Side-chain changes in a minibinder against EthD

A phenylalanine on a helix, flanked by a tryptophan and a nearby arginine, marked the site on the target, the ethyl tert-butyl ether degradation protein EthD from Streptomyces. Every structure and outcome here came from computation rather than measurement.

Target sequence: MARYLLAVHTRPTPGMESEYHRWYDAFHLNEVLQVPDFVAAERYSLVESDRSPVLGDTSHLAVFTVASDDIGATMSAFRDAQKSMTRPACLDADSVTLSWWRPLTNPVSPAVTGHA

Starting sequence of the 94-residue minibinder: SYKIVLELKEGGIKMVLVEPPNEDYNVIAVIIYFKDIKMIVVSDANLPYEEKLKELKRSLRIAAKREGFSEKELEEMLELLEKILKKYDELKNQ

Structure prediction before any mutation:
């Protein structure tokens, strides 16, 4: 069983930011987590700086952790589930982009220095 | 993936008011089914009734215009939305 990530970039309909976050946090994360092989989710907002890429169309990221023996089947199941997922007025439907990611490493931690 | 609190049907419109499964979220949603179209509008459960109604109506107008509903159809949906929210408010204030 291998670990994958689904990264979803979206933005709220302008003026409906509060509704968008409420829906995402309270309903949507759990809705997606009901899809087989989806095991965890985390949401992020962009930390803007003078070096940030211009993401004008997308300002929020949801990362879903997926544990799957057949990622092709999992991706198909997600696509099918999306057909029954209703997009609320507070979601800018044109903003939605998705990408699937395979890890190249296990998690890597800082090396421990060997003296006290 | 949600708790159904109330359901009303009237004039070919079905509305289902739901709460999230996790009680830490103070959110309500109304799922609207009309003419094979499904819409969802969301509000803060802790707002006073009038503010929740205002927020939900605003969301429903946007959703209905996006789906191409007529002004008459929107008015019918707004009336039923008010009815289901009144019942919710009465339930929560007992």
């Amino acid at each position: 069983m291998a670990r994958y990530l689904l990264a979803v970039h979206t933005r709220p309909t302008p003026g409906m930011e509060s509704e968008y976050h409420r829906w995402y946090d309270a309903f949507h994360l759990n809705e997606v987590l009901q899809v087989p092989d989806f095991v965890a989710a985390e949401r992020y907002s962009l930390v803007e700086s003078d070096r940030s890429p211009v993401l004008g169309d997308t300002s929020h990221l949801a990362v879903f952790t997926v544990a799957s023996d057949d990622i092709g089947a999992t991706m198909s199941a997600f696509r099918d589930a999306q057909k029954s997922m209703t997009r609320p007025a507070c979601l800018d439907a044109d903003s939605v982009t998705l990408s699937w990611w395979r890890p190249l490493t296990n998690p890597v931690s800082p090396a421990v220095t060997g003296h006290a | 993936s949600y708790k159904i609190v109330l359901e009303l049907k009237e004039g070919g419109i079905k509305m289902v008011l739901v709460e999230p499964p996790n009680e830490d979220y103070n959110v309500i949603a109304v799922i609207i089914y009309f003419k094979d179209i499904k819409m969802i509008v969301v509000s803060d459960a802790n707002l006073p009734y009038e503010e929740k109604l205002k927020e939900l109506k605003r969301s429903l107008r946007i959703a209905a215009k996006r789906e191409g509903f007529s002004e008459k159809e929107l008015e019918e949906m707004l009336e039923l939305l008010e009815k289901i929210l009144k019942k919710y408010d009465e339930l929560k204030n007992q």

In the starting model, binder strands and loops covered the target helix carrying R22, W23, A26 and F27, while a binder helix reached the target's E19 and the loops around G15 and A89. Each design was made from the best one so far, called the template.

Introducing R58D was predicted to lower binding. On the binder's helix, R58 had formed a salt bridge with target E19 and a hydrogen bond to the backbone of target G15. Aspartate, shorter and opposite in charge, kept neither, which probably explained the loss.

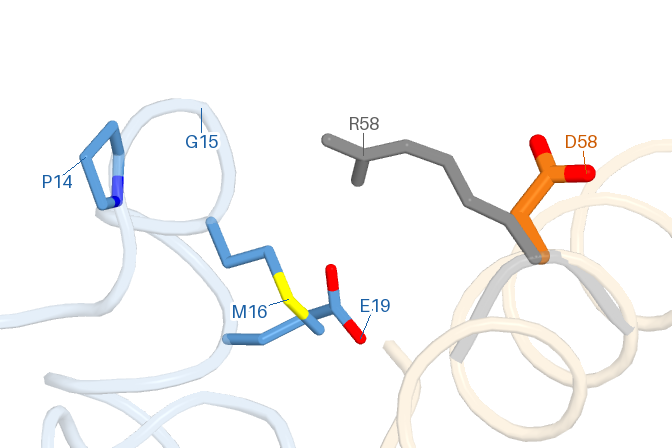
R58D beside target G15, M16 and E19, with the old side chain gray, the new one orange and target residues blue. In every panel, a dashed line is a polar contact in that particular model; only those that persist from model to model count as bonds in the text.

The Y25E/V42W/R66F variant was a far worse predicted binder than the template. Loop residue Y25 had rested on target D25 and A26, strand residue V42 had met target W23, and helical R66 had hydrogen-bonded to the backbone of target A89. The variant could not be placed reliably, so no single change could be blamed.

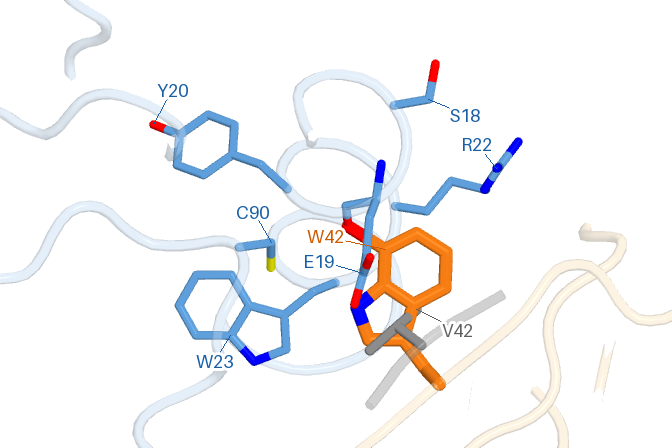
V42W near target E19, R22 and W23.

Against the template, V27Q lost heavily on predicted affinity. Glutamine touched the same target residues as valine, R22, A26 and F27, so lost contacts were not the explanation. A longer, polar side chain may have been costly to bury at this position on the third strand.

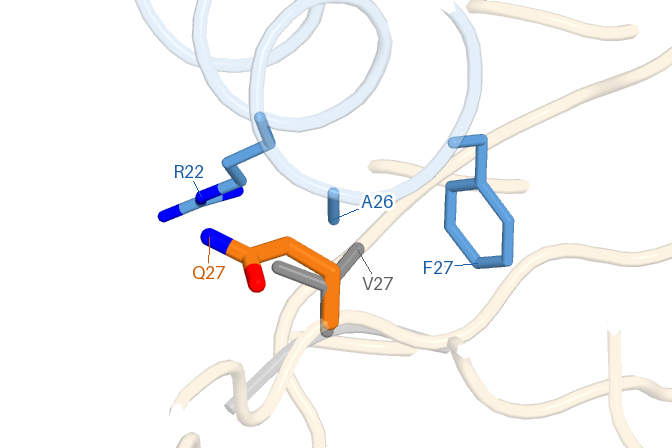
V27Q with target R22, A26 and F27.

Introducing Y2G left predicted binding about the same, and the template was kept. The tyrosine near the binder's N-terminus had leaned on target F27, which glycine hardly reached. That contact appeared dispensable.

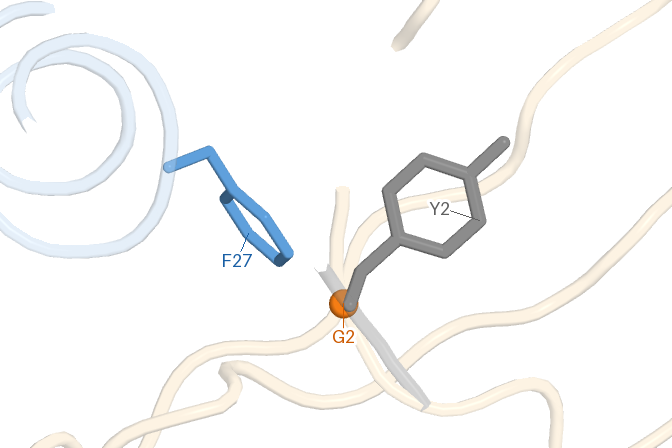
Y2G beside target F27.

The P20A variant was modelled as a worse binder than the template. The loop proline had lain against target A26 and F27, whereas alanine reached only F27. The ring probably supplied useful nonpolar surface and may also have stiffened the loop.

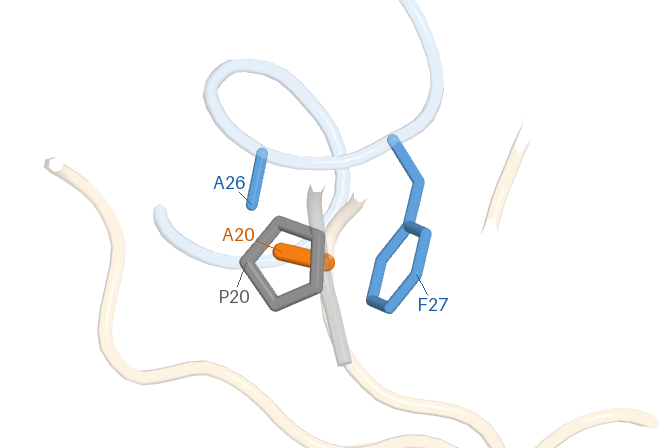
P20A with target A26 and F27.

Compared with the template, D44L lost by a wide margin on computed affinity. On the fourth strand, D44 had formed a salt bridge with target R22. Leucine still touched the arginine but could not pair with its charge, suggesting that contact alone was insufficient.

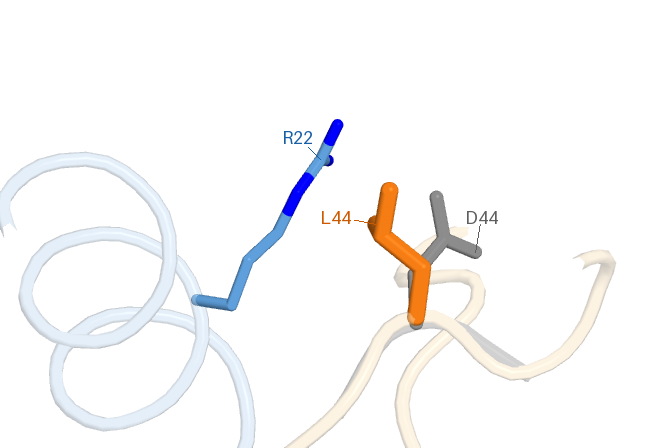
D44L beside target R22.

Introducing S1N/V18L/L56M sharply lowered predicted binding. On the second strand, V18 had sat against target F27, which leucine only grazed despite its greater size. Binder position 1 lost only faint contacts, and helical position 56 had no steady ones before or after. A poor leucine fit was plausible, but that change was never tested alone.

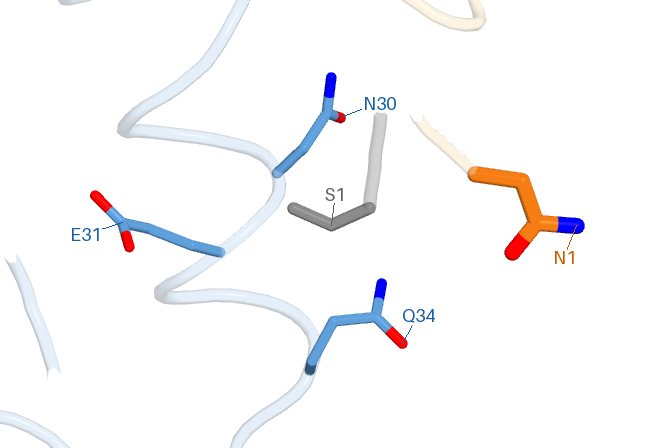
S1N near target N30, E31 and Q34.

The V18I/A29R/R66A variant was expected to bind far worse than the template, and no trustworthy bound arrangement emerged. Strand residues V18 and A29 had both touched target F27. Placing a long, charged arginine there, or losing R66's hydrogen bond to target A89, might have hurt, but the effects could not be separated.

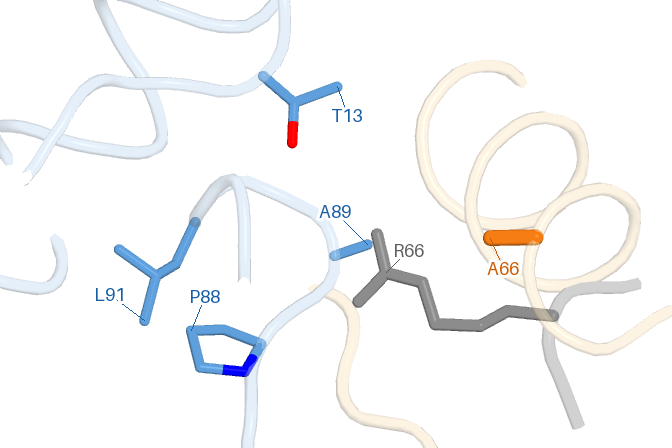
R66A near target P88, A89 and L91.

Against the template, S1H roughly tied on predicted affinity and was not kept. The terminal serine had only brushed target N30, E31 and Q34. Histidine lay against Q34 and made a backbone hydrogen bond to N30, but contacts at a presumably mobile chain end may have been worth little.

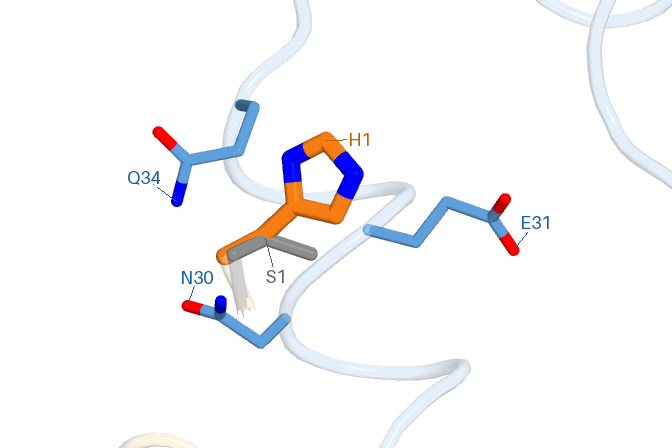
S1H with target N30, E31 and Q34.

Introducing S1E/D44Y/R58D greatly lowered computed binding and left the binder's placement uncertain. The design removed the partners of both target R22 and target E19, so the result agreed with the earlier single changes at binder positions 44 and 58.

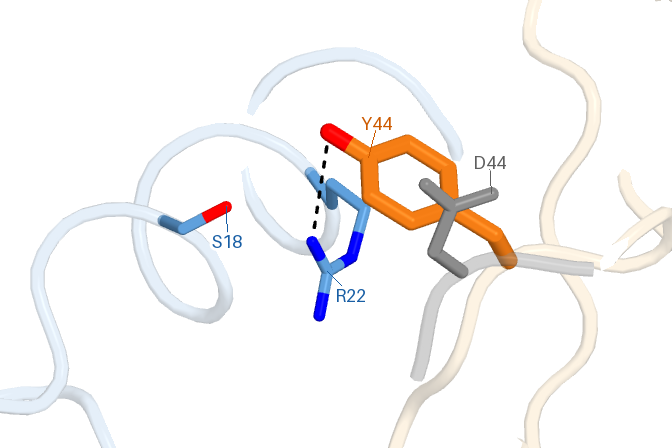
D44Y near target S18 and R22.

The A29M variant was a better predicted binder and became the template. Like alanine, methionine on the third strand touched target F27, but its longer, flexible, nonpolar side chain probably fitted the ring more fully. Binder V42 also gained contact with target E19.

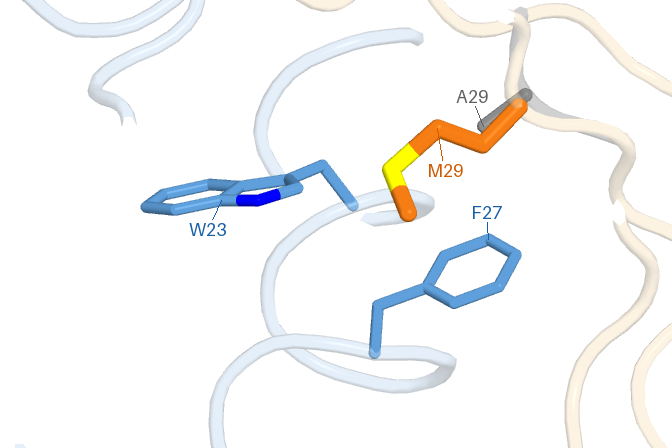
A29M with target W23 and F27.

Against this new template, S1Y/E19V/R66E lost on predicted affinity. Glutamate at binder position 66 gave up arginine's hydrogen bond and packing with target A89, and binder I62 also lost touch with A89. This was a plausible cause, though not an isolated one. The new Y1 met target Q34 but dropped a backbone hydrogen bond to target N30, while the binder's own position 19 barely reached target F27 either way.

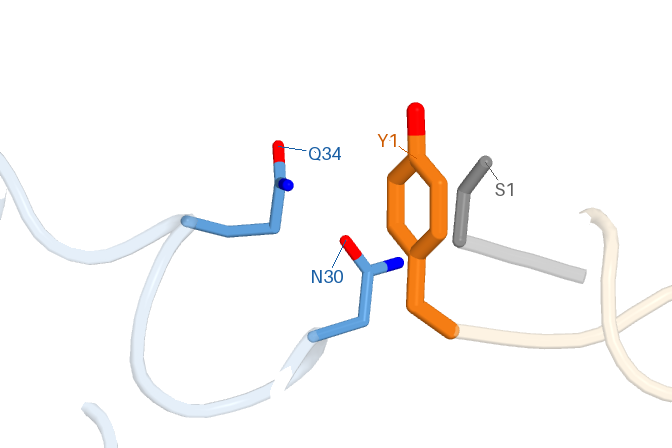
S1Y near target N30 and Q34.

Introducing Y25K left predicted binding essentially intact, and the change was not carried forward. Lysine in this loop kept contact with target A26 but not D25. Binder D44 lost its salt bridge to target R22, while binder I40 gained a backbone-to-backbone hydrogen bond with target A89, so gains and losses may have balanced.

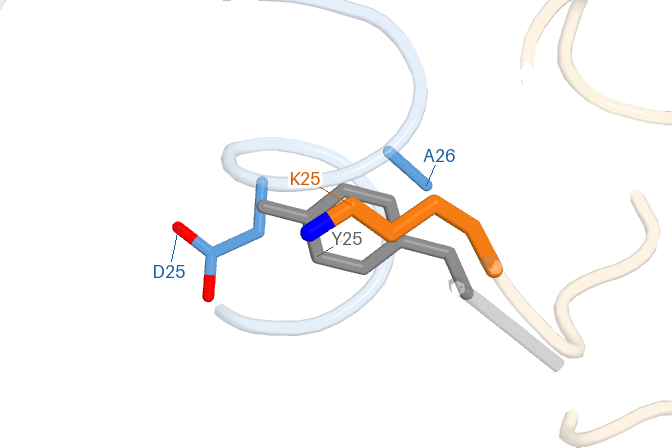
Y25K with target D25 and A26.

The L6A/V27A/S43A variant was modelled as a better binder and became the template, retaining M29. Binder A27 still touched target R22 and F27 but no longer A26. Target R22 gained a hydrogen bond from the backbone of binder N26 and contact with binder V42, suggesting that the smaller residue let the sheet settle closer. Strand positions 6 and 43 had little or no target contact, but could have adjusted the fold, so the credit belonged to the set.

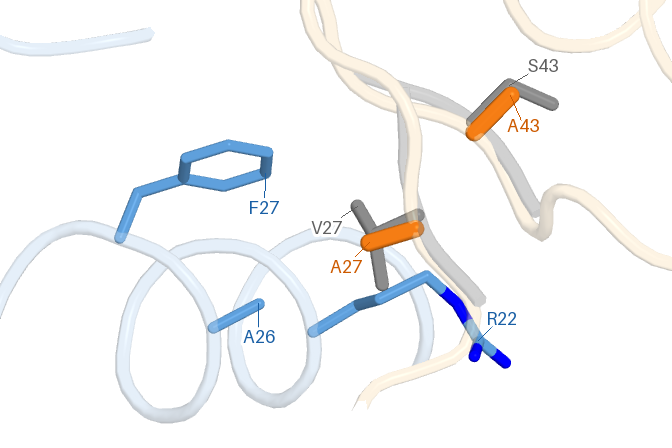
V27A and S43A near target R22, A26 and F27.

Against that template, P21L/A27V/M29G lost on computed affinity. Leucine in the loop gave up proline's contact with target N30, and glycine scarcely reached target F27. Valine regained target A26, while binder N26 and V42 lost their contacts with target R22. Any of these shifts could have contributed.

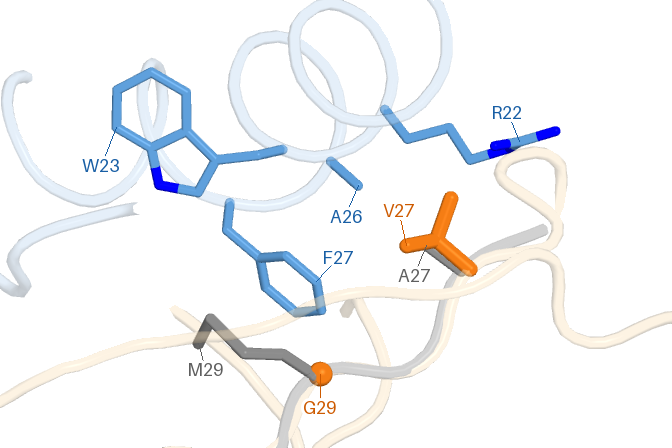
A27V and M29G with target R22, W23, A26 and F27.

Introducing N26G/A27V/A43V was predicted to lower binding. Glycine in the loop preserved the backbone hydrogen bond to target R22, and V27 touched the same target residues as alanine. However, binder V42 lost target R22 and binder P21 lost target N30. The bulkier valines may have shifted the sheet, or glycine may have loosened the loop.

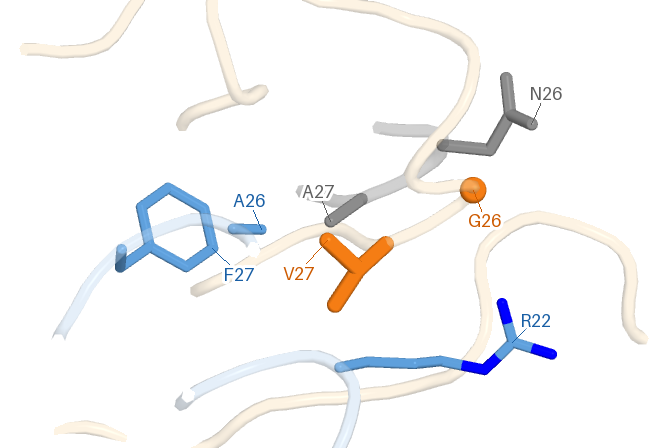
A27V and N26G near target R22, A26 and F27.

The M29G variant was a worse predicted binder than the template. Without a side chain, this strand position nearly lost target F27, and new contacts elsewhere, including one from binder V42 to that ring, did not compensate. Together with A29M, this supported a role for nonpolar bulk at position 29.

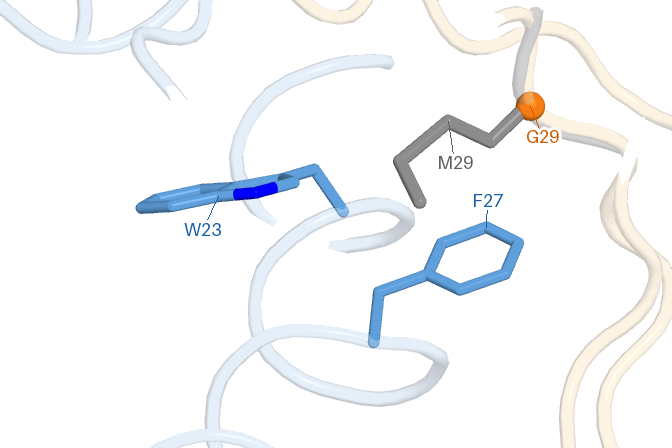
M29G with target W23 and F27.

The best design overall carried L6A/V27A/A29M/S43A and was predicted to bind far better than the start, with a confidently modelled interface.

Final sequence: SYKIVAELKEGGIKMVLVEPPNEDYNAIMVIIYFKDIKMIVVADANLPYEEKLKELKRSLRIAAKREGFSEKELEEMLELLEKILKKYDELKNQ

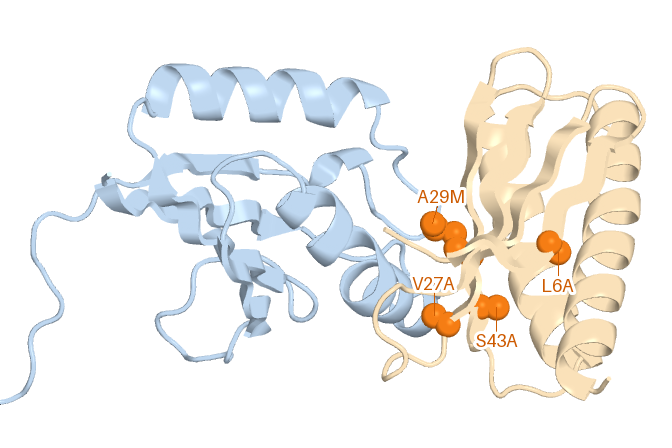
The final complex, with the target pale blue, the binder pale orange and side chains that differ from the start as orange spheres.

The predictions favored a fitted nonpolar surface around target F27, with valine at binder position 18, proline at 20 and methionine at 29. Position 27 suited a small nonpolar residue, although alanine won only in combination. Around that patch, they favored D44 opposite target R22, R58 opposite target E19 and, less certainly, R66 reaching the target backbone near P88 and A89. Binder V42 covered target W23, while K38, I40 and I62 met the target's loops, though none of these was changed alone. Binder positions 1, 2 and 25 tolerated the single changes tried. The changes to avoid were glutamine at 27, trimming the side chains at 20 or 29, and removing or reversing the charges at 44 and 58.